Side-chain swaps in an antibody Fv against a bacterial Mur ligase-like protein

The target was a bacterial Mur ligase-like protein, possibly a single domain of it: MIRRKLKEIEKMAKGFNLAEEYEEIYIEGISTDSRSIKKGQLFITLIGENFNGHNFLEKAIENGAIATLWAKSEPIPPLDFPIIARCRILQLA

The starting Fv, numbered sequentially along each chain, was: VH: QVQLVQSGAEVRKPGASVKVSCKASGDTFTDYVISWVRQAPGQGLEWMGSIRVDYGTAAYAQKFQGRVTITADESTSTAYMELSSLRSEDTAIYYCARRTYKRVAFDSWGKGTLVTVSS VL: DIQMTQSPSTLSASIGDRVTITCRASEGIHTVLAWYQQKPGKAPKLLIYKASTLQSGAPSRFSGSGSGTDFTLTISSLQPDDFATYYCQQLLYRPLTFGGGTKLEIK

Predicted structure:
Amino acid sequence: MIRRKLKEIEKMAKGFNLAEEYEEIYIEGISTDSRSIKKGQLFITLIGENFNGHNFLEKAIENGAIATLWAKSEPIPPLDFPIIARCRILQLA
Amino acid sequence: QVQLVQSGAEVRKPGASVKVSCKASGDTFTDYVISWVRQAPGQGLEWMGSIRVDYGTAAYAQKFQGRVTITADESTSTAYMELSSLRSEDTAIYYCARRTYKRVAFDSWGKGTLVTVSS
Amino acid sequence: DIQMTQSPSTLSASIGDRVTITCRASEGIHTVLAWYQQKPGKAPKLLIYKASTLQSGAPSRFSGSGSGTDFTLTISSLQPDDFATYYCQQLLYRPLTFGGGTKLEIK
Repeated sequence: MIRRKLKEIEKMAKGFNLAEEYEEIYIEGISTDSRSIKKGQLFITLIGENFNGHNFLEKAIENGAIATLWAKSEPIPPLDFPIIARCRILQLA
Repeated sequence: QVQLVQSGAEVRKPGASVKVSCKASGDTFTDYVISWVRQAPGQGLEWMGSIRVDYGTAAYAQKFQGRVTITADESTSTAYMELSSLRSEDTAIYYCARRTYKRVAFDSWGKGTLVTVSS
Repeated sequence: DIQMTQSPSTLSASIGDRVTITCRASEGIHTVLAWYQQKPGKAPKLLIYKASTLQSGAPSRFSGSGSGTDFTLTISSLQPDDFATYYCQQLLYRPLTFGGGTKLEIK
């Protein structure tokens, strides 16, 4: 299980715009599937030909995601949830 | 320093709607997240929802889902909260508050708008 | 929803007293907590964010501490201007819930 501070995740992902109050929060693993998110996980949004992970943020939050990694090119949701923005989309292989 | 100027007090009958405005006097309204918080007489504070002004996307407390609509107009630097199907329990002071996406605490507040619901 | 339980609900104190107000979250919220001061007829005012960081312009006699579920606001030497109601707010999970408030009164 990956356990890292969000500030470290932001650096590793070359992300930006993480709110100051969230920097010291630890994630308790990662997932790309909003339906299988466990409490405390980072939800990673992927985009493929027929799939856009950004459409599933509300489901991921409902299932206990603590934060998400979000492409800046997508409509940005309200900032009442920890978001790490990045310029590049993450492709589904 | 940003100032948030809210519209004046409102009186409504049960079943009606009310729309409260919140005008920002600041440099970059588009970078704001505007939140709405209400306070019934003698009671505590209750978060209702927020809007990210630049995208127009809103999030709502589930308690108010379906009755509240939060919008923003960048051209006038104004956010709005509309609450429908009013009940006497909706009598409260309605505050708007601001933050930016880099800090989450509500660091500027409007003075509040009293909404009274009575028959 | 995260419940935020403040105690005491009312506190009587004298000028010069050290005052401590507590706030407990029903689930861990790390340090994503703010404290607000509200005087009668006025909007809340941010005092502390990130559990322990003093907001610019707030008096240095205010301090905050805690992480996880248990948080405190401390006023080191109570002044006349400090008689108000104090609210904590968790800012990690929607809905962004406030505590019930602590009314600080003159003894």

All structures and binding outcomes here are computed predictions, untested by experiment.

The first trial put serine in place of heavy-chain Ala105, in CDR-H3, whose backbone hydrogen-bonded to the target's Glu21. The variant was expected to be a stronger binder and became the reference. Serine kept that bond and added another to the same glutamate, so a small hydroxyl beside the carboxylate probably explained the gain.

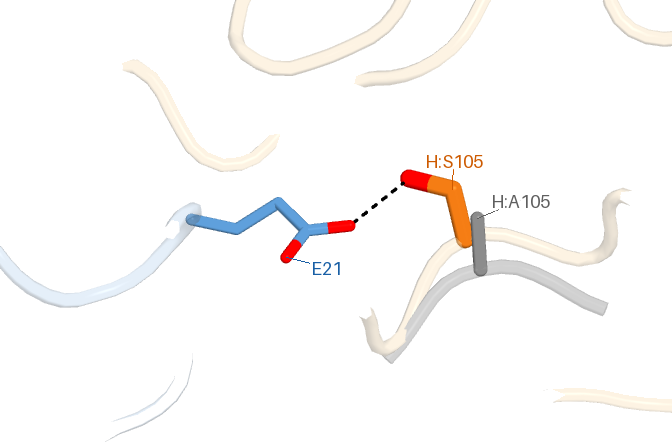
Heavy-chain serine (orange, new) in place of Ala105 (gray, old), beside the target's Glu21 (blue). Each close-up shows one of several predicted models, with close polar atoms joined by dashes; the description keeps to bonds found in a majority of the models.

Next came leucine in place of light-chain Val32, a CDR-L1 residue resting against the target's Glu21, Tyr22 and Ile25. A much weaker binder was expected. Leucine reached the same residues, but the backbone hydrogen bonds from heavy-chain Ser105 to Glu21 and light-chain Leu91 to Tyr22 disappeared. The longer side chain may have wedged a snug junction apart.

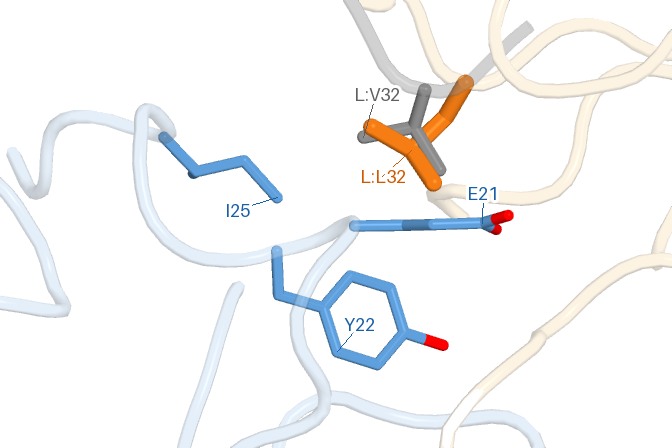
Leucine in place of light-chain Val32, with the target's Glu21, Tyr22 and Ile25.

The third trial put tryptophan in place of light-chain His30, asparagine in place of Arg94 and lysine in place of Leu96 on the same chain. His30 had touched the target's Ile25, Arg94 had paired with Glu58, and both Arg94 and Leu96 had met Asp80. This was expected to be a weaker binder. Tryptophan extended to Tyr26 and lysine bonded to the Asp80 backbone, but asparagine only brushed Leu79. The lost Glu58 salt bridge was a plausible cost, though not an isolated one.

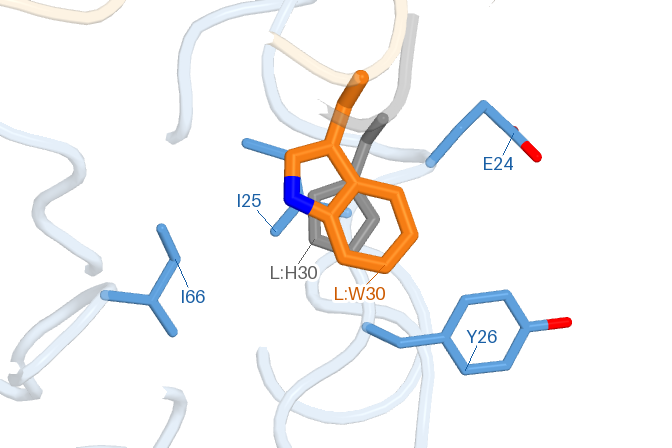
Tryptophan in place of light-chain His30, with the target's Glu24, Ile25, Tyr26 and Ile66.

Tyrosine then went in place of heavy-chain Ala59, which grazed the target's Leu79 and Asp80, and tryptophan in place of light-chain Tyr49, a framework residue against Glu21. The expectation was a weaker binder. The new tyrosine met Pro78 and bonded to Asp80, and the tryptophan covered Glu20 and Glu21, while heavy-chain Ser50 lost its Asp80 bond. The larger rings may have displaced useful contacts as they made their own.

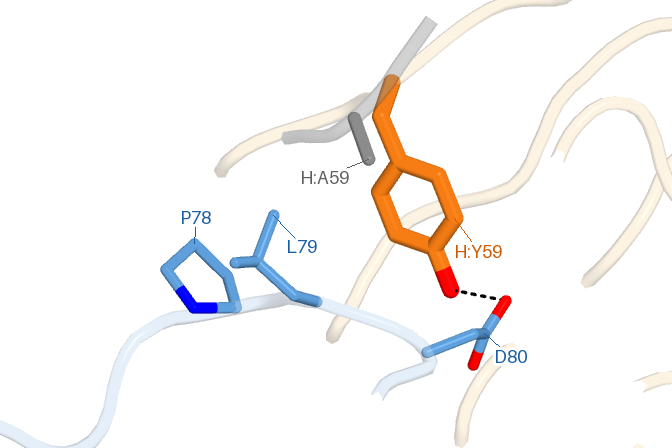
Tyrosine in place of heavy-chain Ala59, with the target's Pro78, Leu79 and Asp80.

The fifth trial combined isoleucine in place of heavy-chain Tyr101, which lay against the target's Asn17, with glutamine in place of light-chain His30, over Ile25. Expected to be a stronger binder, it became the reference. Isoleucine made little contact, glutamine kept Ile25 and bonded to the Tyr26 backbone, and heavy-chain Arg103 gained a salt bridge with Glu21. An amide suits an exposed strand backbone, but either swap could have produced the gain.

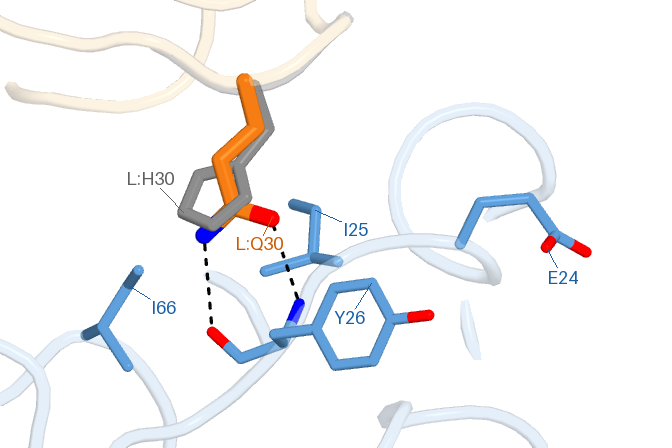
Glutamine in place of light-chain His30, with the target's Glu24, Ile25, Tyr26 and Ile66.

Isoleucine in place of heavy-chain Val33 was then tried with valine in place of light-chain Lys50. Val33 had touched the target's Leu79, while Lys50 had lain along Glu20 and Glu21, salt-bridging the former. The result was expected to be a far weaker binder. The bridge vanished, isoleucine met Asp80 instead, and heavy-chain Ser50 and Ala59 also lost Leu79. Either the missing charge or the disturbed hydrophobic cluster could have been responsible.

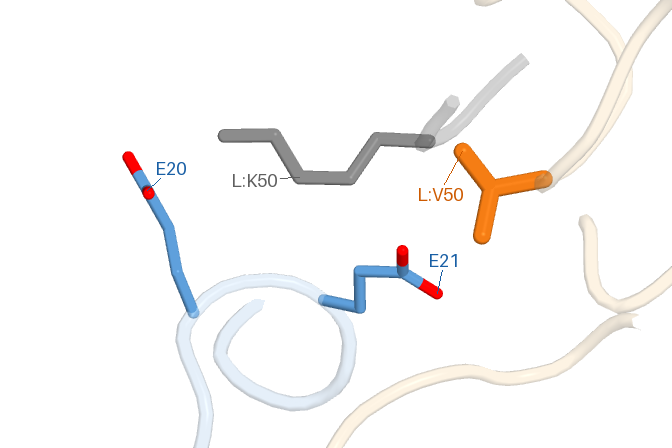
Valine in place of light-chain Lys50, with the target's Glu20 and Glu21.

The seventh trial put glutamate in place of heavy-chain Ser105, valine in place of light-chain Glu27 and isoleucine in place of light-chain Tyr49. These had respectively bonded to the target's Glu21, paired with Lys39, and covered Glu20 and Glu21 with a hydrogen bond to Glu20. A weaker binder was expected. Valine and isoleucine made little or no contact, and the new glutamate sat close to Glu21. Charge repulsion and lost polar bonds could both have contributed.

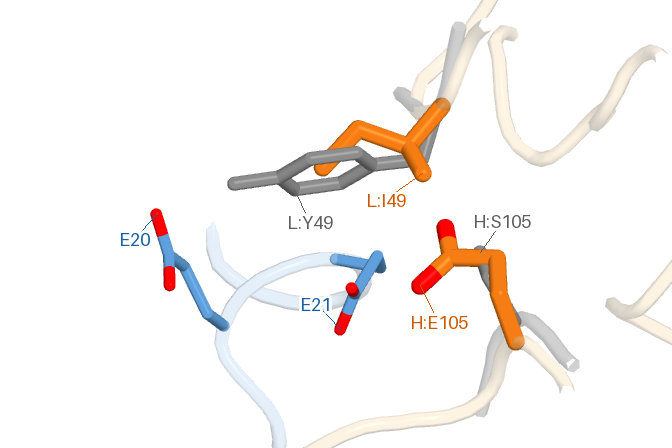
Glutamate in place of heavy-chain Ser105 and isoleucine in place of light-chain Tyr49, with the target's Glu20 and Glu21.

Alanine went in place of heavy-chain Val104, which touched the target's Glu21 and Tyr22 and bonded to Glu21 through its backbone. The variant was expected to be about as strong a binder, and the reference stood. Alanine preserved all these contacts, suggesting that valine's extra methyl groups added little.

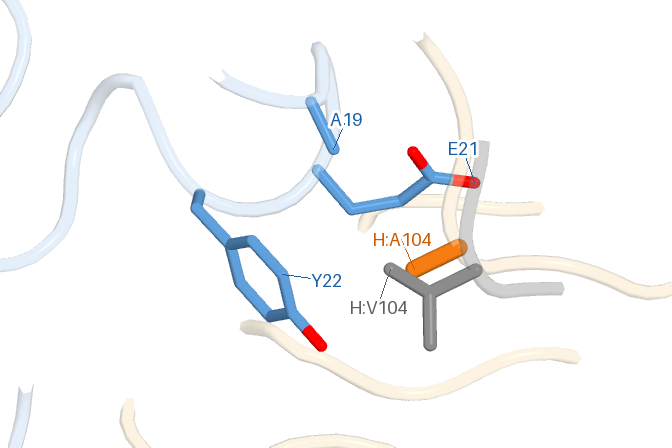
Alanine in place of heavy-chain Val104, with the target's Ala19, Glu21 and Tyr22.

In CDR-L3, tyrosine in place of light-chain Leu91 was paired with tryptophan in place of light-chain Tyr93. The leucine's backbone had bonded to the target's Tyr22, and Tyr93 had touched Ile66. Together they were expected to make a weaker binder. The new tyrosine kept the bond and pressed against Glu21 and Tyr22, while tryptophan added Lys39. Crowding near Tyr22 was possible, but the contacts gave no clear explanation.

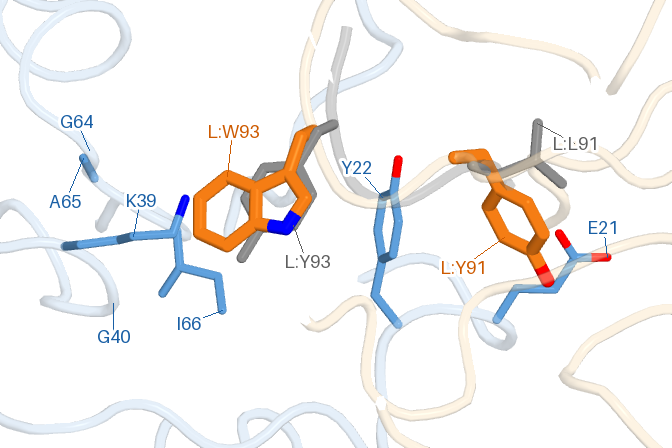
Tyrosine in place of light-chain Leu91 and tryptophan in place of light-chain Tyr93, with target residues including Glu21, Tyr22, Lys39 and Ile66.

The tenth trial put threonine in place of heavy-chain Arg103, alanine in place of heavy-chain Ser105 and aspartate in place of light-chain Gln30. Arginine had touched the target's Glu20 and paired with Glu21, serine had bonded to Glu21, and glutamine had held Ile25 and the Tyr26 backbone. This was expected to be a much weaker binder. It could not be placed reliably on the target, so its contacts were unknown. Removing a positive charge and adding a negative one probably suited this acidic surface poorly.

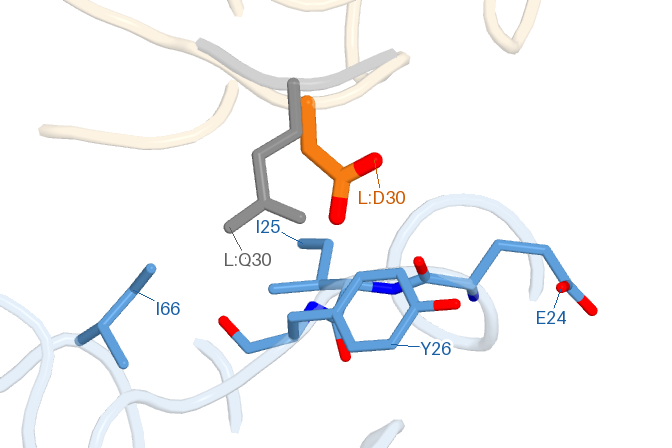
Aspartate in place of light-chain Gln30, overlaid on the earlier design's pose, with the target's Glu24, Ile25, Tyr26 and Ile66.

Glutamine next went in place of light-chain Leu92, which nestled among the target's Tyr22, Ile25 and Ile66. The single swap was expected to yield a far weaker binder. Glutamine only skimmed Ile25, Ile66 and Pro82, and heavy-chain Ser50 lost Leu79 and Asp80. A polar amide was probably a poor substitute for leucine on this hydrophobic patch.

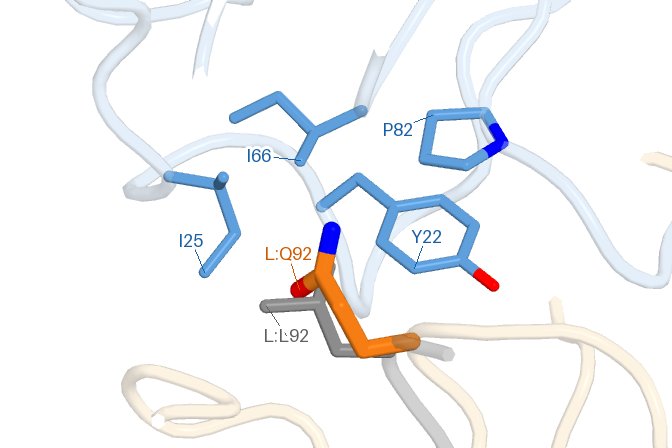
Glutamine in place of light-chain Leu92, with the target's Tyr22, Ile25, Ile66 and Pro82.

The twelfth trial returned to heavy-chain Val104, against the target's Glu21 and Tyr22, and put tyrosine in its place. A far weaker binder was expected. The ring met Tyr22 and Ile25, the backbone bond to Glu21 was lost, and the Fv shifted on the target. Since alanine had been tolerated, the likely problem was size.

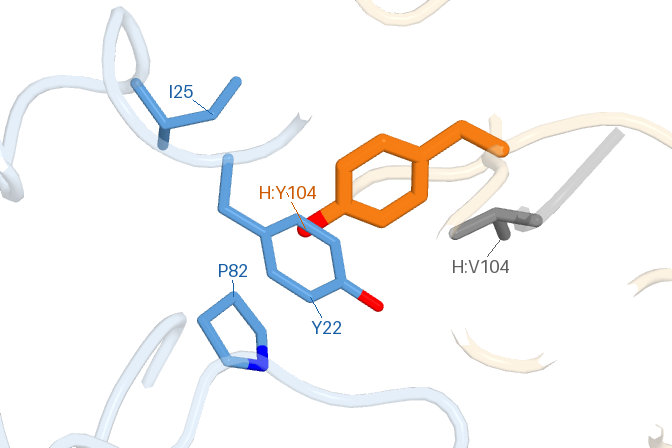
Tyrosine in place of heavy-chain Val104, the old binder overlaid on the new pose, with the target's Tyr22, Ile25 and Pro82.

Two swaps then reappeared together: valine in place of light-chain Lys50, the partner of the target's Glu20, and tryptophan in place of light-chain Tyr93, beside Ile66. The pair was expected to be neither a stronger nor a weaker binder, and was not kept. Valine touched only Glu21, and tryptophan spanned Lys39 and Ile66. Unless the effects cancelled, this pointed to heavy-chain Ile33 and light-chain Tyr91 as the likelier liabilities in the earlier pairings.

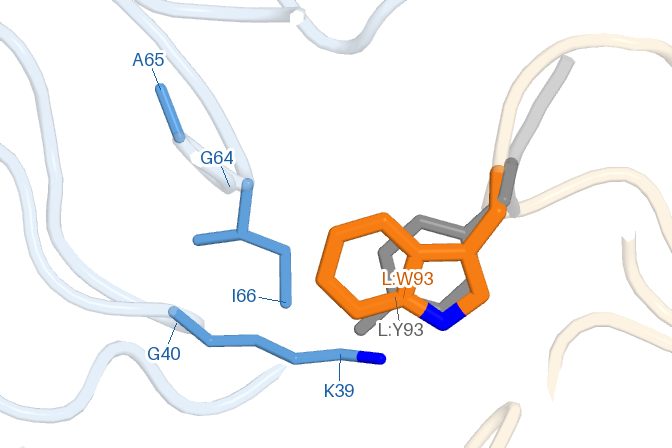
Tryptophan in place of light-chain Tyr93, with the target's Lys39, Gly40, Gly64, Ala65 and Ile66.

The fourteenth trial put serine in place of light-chain Leu91, tryptophan in place of light-chain Tyr93 and arginine in place of light-chain Leu96. The old residues had met the target's Tyr22, Ile66 and Asp80, respectively. This combination was expected to be a stronger binder and became the reference. Serine kept the backbone bond to Tyr22, tryptophan again added Lys39, and arginine formed a salt bridge with Asp80. Giving that carboxylate a charged partner plausibly helped, although the swaps could not be credited separately.

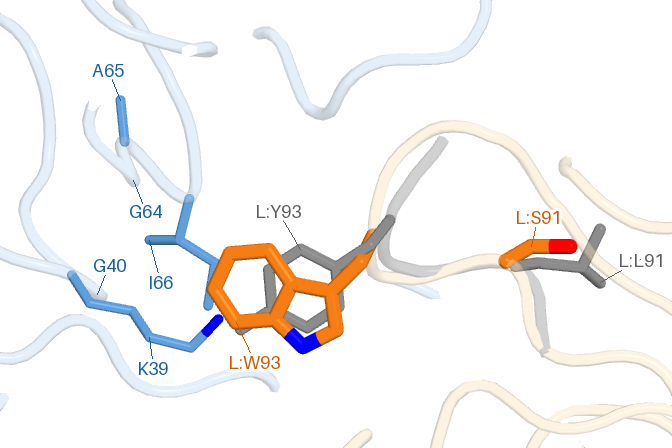
Serine in place of light-chain Leu91 and tryptophan in place of light-chain Tyr93, with target residues including Lys39, Gly40 and Ile66.

Arginine then went in place of heavy-chain Ser50, in CDR-H2, which touched the target's Leu79 and bonded to Asp80. The variant was expected to be a weaker binder. Arginine met Pro78 and Leu79, bonded to the Pro78 backbone and paired with Asp80, while heavy-chain Ala59 lost Leu79. With heavy-chain Arg99 and light-chain Arg96 already at Asp80 in the reference, another arginine may have brought too much bulk and charge.

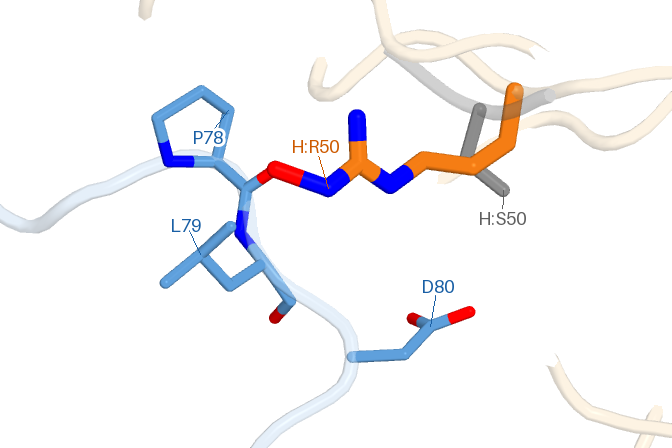
Arginine in place of heavy-chain Ser50, with the target's Pro78, Leu79 and Asp80.

The sixteenth trial put threonine in place of heavy-chain Arg103, by then salt-bridged to the target's Glu20 and Glu21, and tyrosine in place of heavy-chain Ser105, hydrogen-bonded to Glu21. Expectation fell to a much weaker binder. Both new residues merely rested against Glu21, probably leaving the glutamates short of polar partners.

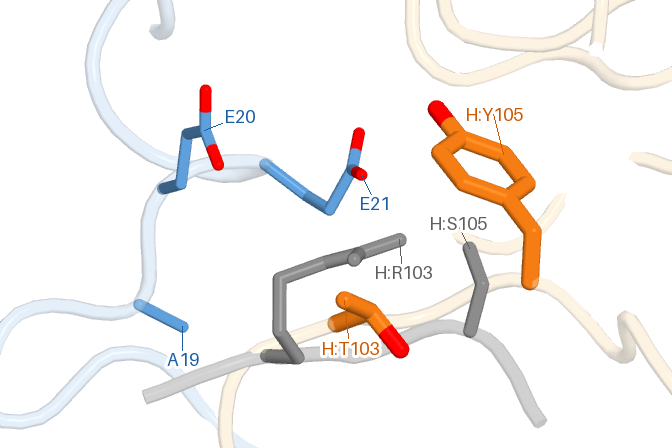
Threonine in place of heavy-chain Arg103 and tyrosine in place of heavy-chain Ser105, with the target's Ala19, Glu20 and Glu21.

The best design was that of the fourteenth trial, carrying heavy-chain Ile101 and Ser105 and light-chain Gln30, Ser91, Trp93 and Arg96. Its interface was confidently modelled, and it was expected to be a far stronger binder than the start: VH: QVQLVQSGAEVRKPGASVKVSCKASGDTFTDYVISWVRQAPGQGLEWMGSIRVDYGTAAYAQKFQGRVTITADESTSTAYMELSSLRSEDTAIYYCARRTIKRVSFDSWGKGTLVTVSS VL: DIQMTQSPSTLSASIGDRVTITCRASEGIQTVLAWYQQKPGKAPKLLIYKASTLQSGAPSRFSGSGSGTDFTLTISSLQPDDFATYYCQQSLWRPRTFGGGTKLEIK

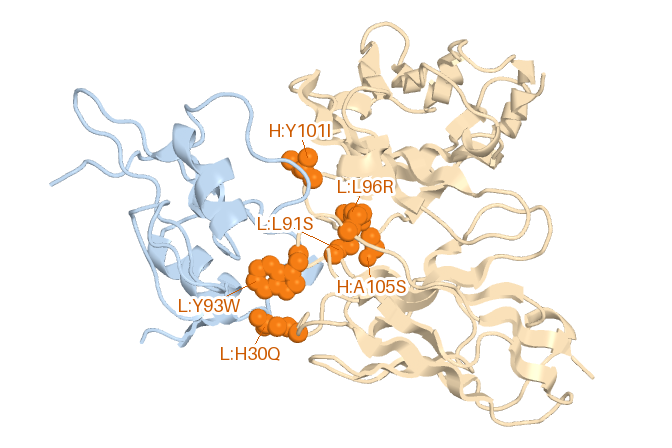
The final complex, target pale blue and binder pale orange, with side chains that differ from the start as orange spheres.

Overall, the predictions favored positive charges and hydrogen-bond donors against this target's acidic residues: heavy-chain Arg103 and Ser105 at Glu20 and Glu21, light-chain Arg94 at Glu58, and heavy-chain Ser50 and Arg99 with light-chain Arg96 at Asp80. Of these, only Ser105 was shown to help by itself, and Ser50 outperformed arginine. They also favored hydrophobic light-chain Leu92 on the target's Ile25 and Ile66, with compact side chains at light-chain 32 and heavy-chain 104 near Tyr22, and probably at light-chain 91 and heavy-chain 33. Light-chain Gln30 suited the Tyr26 backbone, and position 93 accepted either aromatic tried. The changes to avoid were extra bulk at the tight positions, a polar residue on the hydrophobic patch, and probably negative charge near Glu21 or further crowding around Asp80.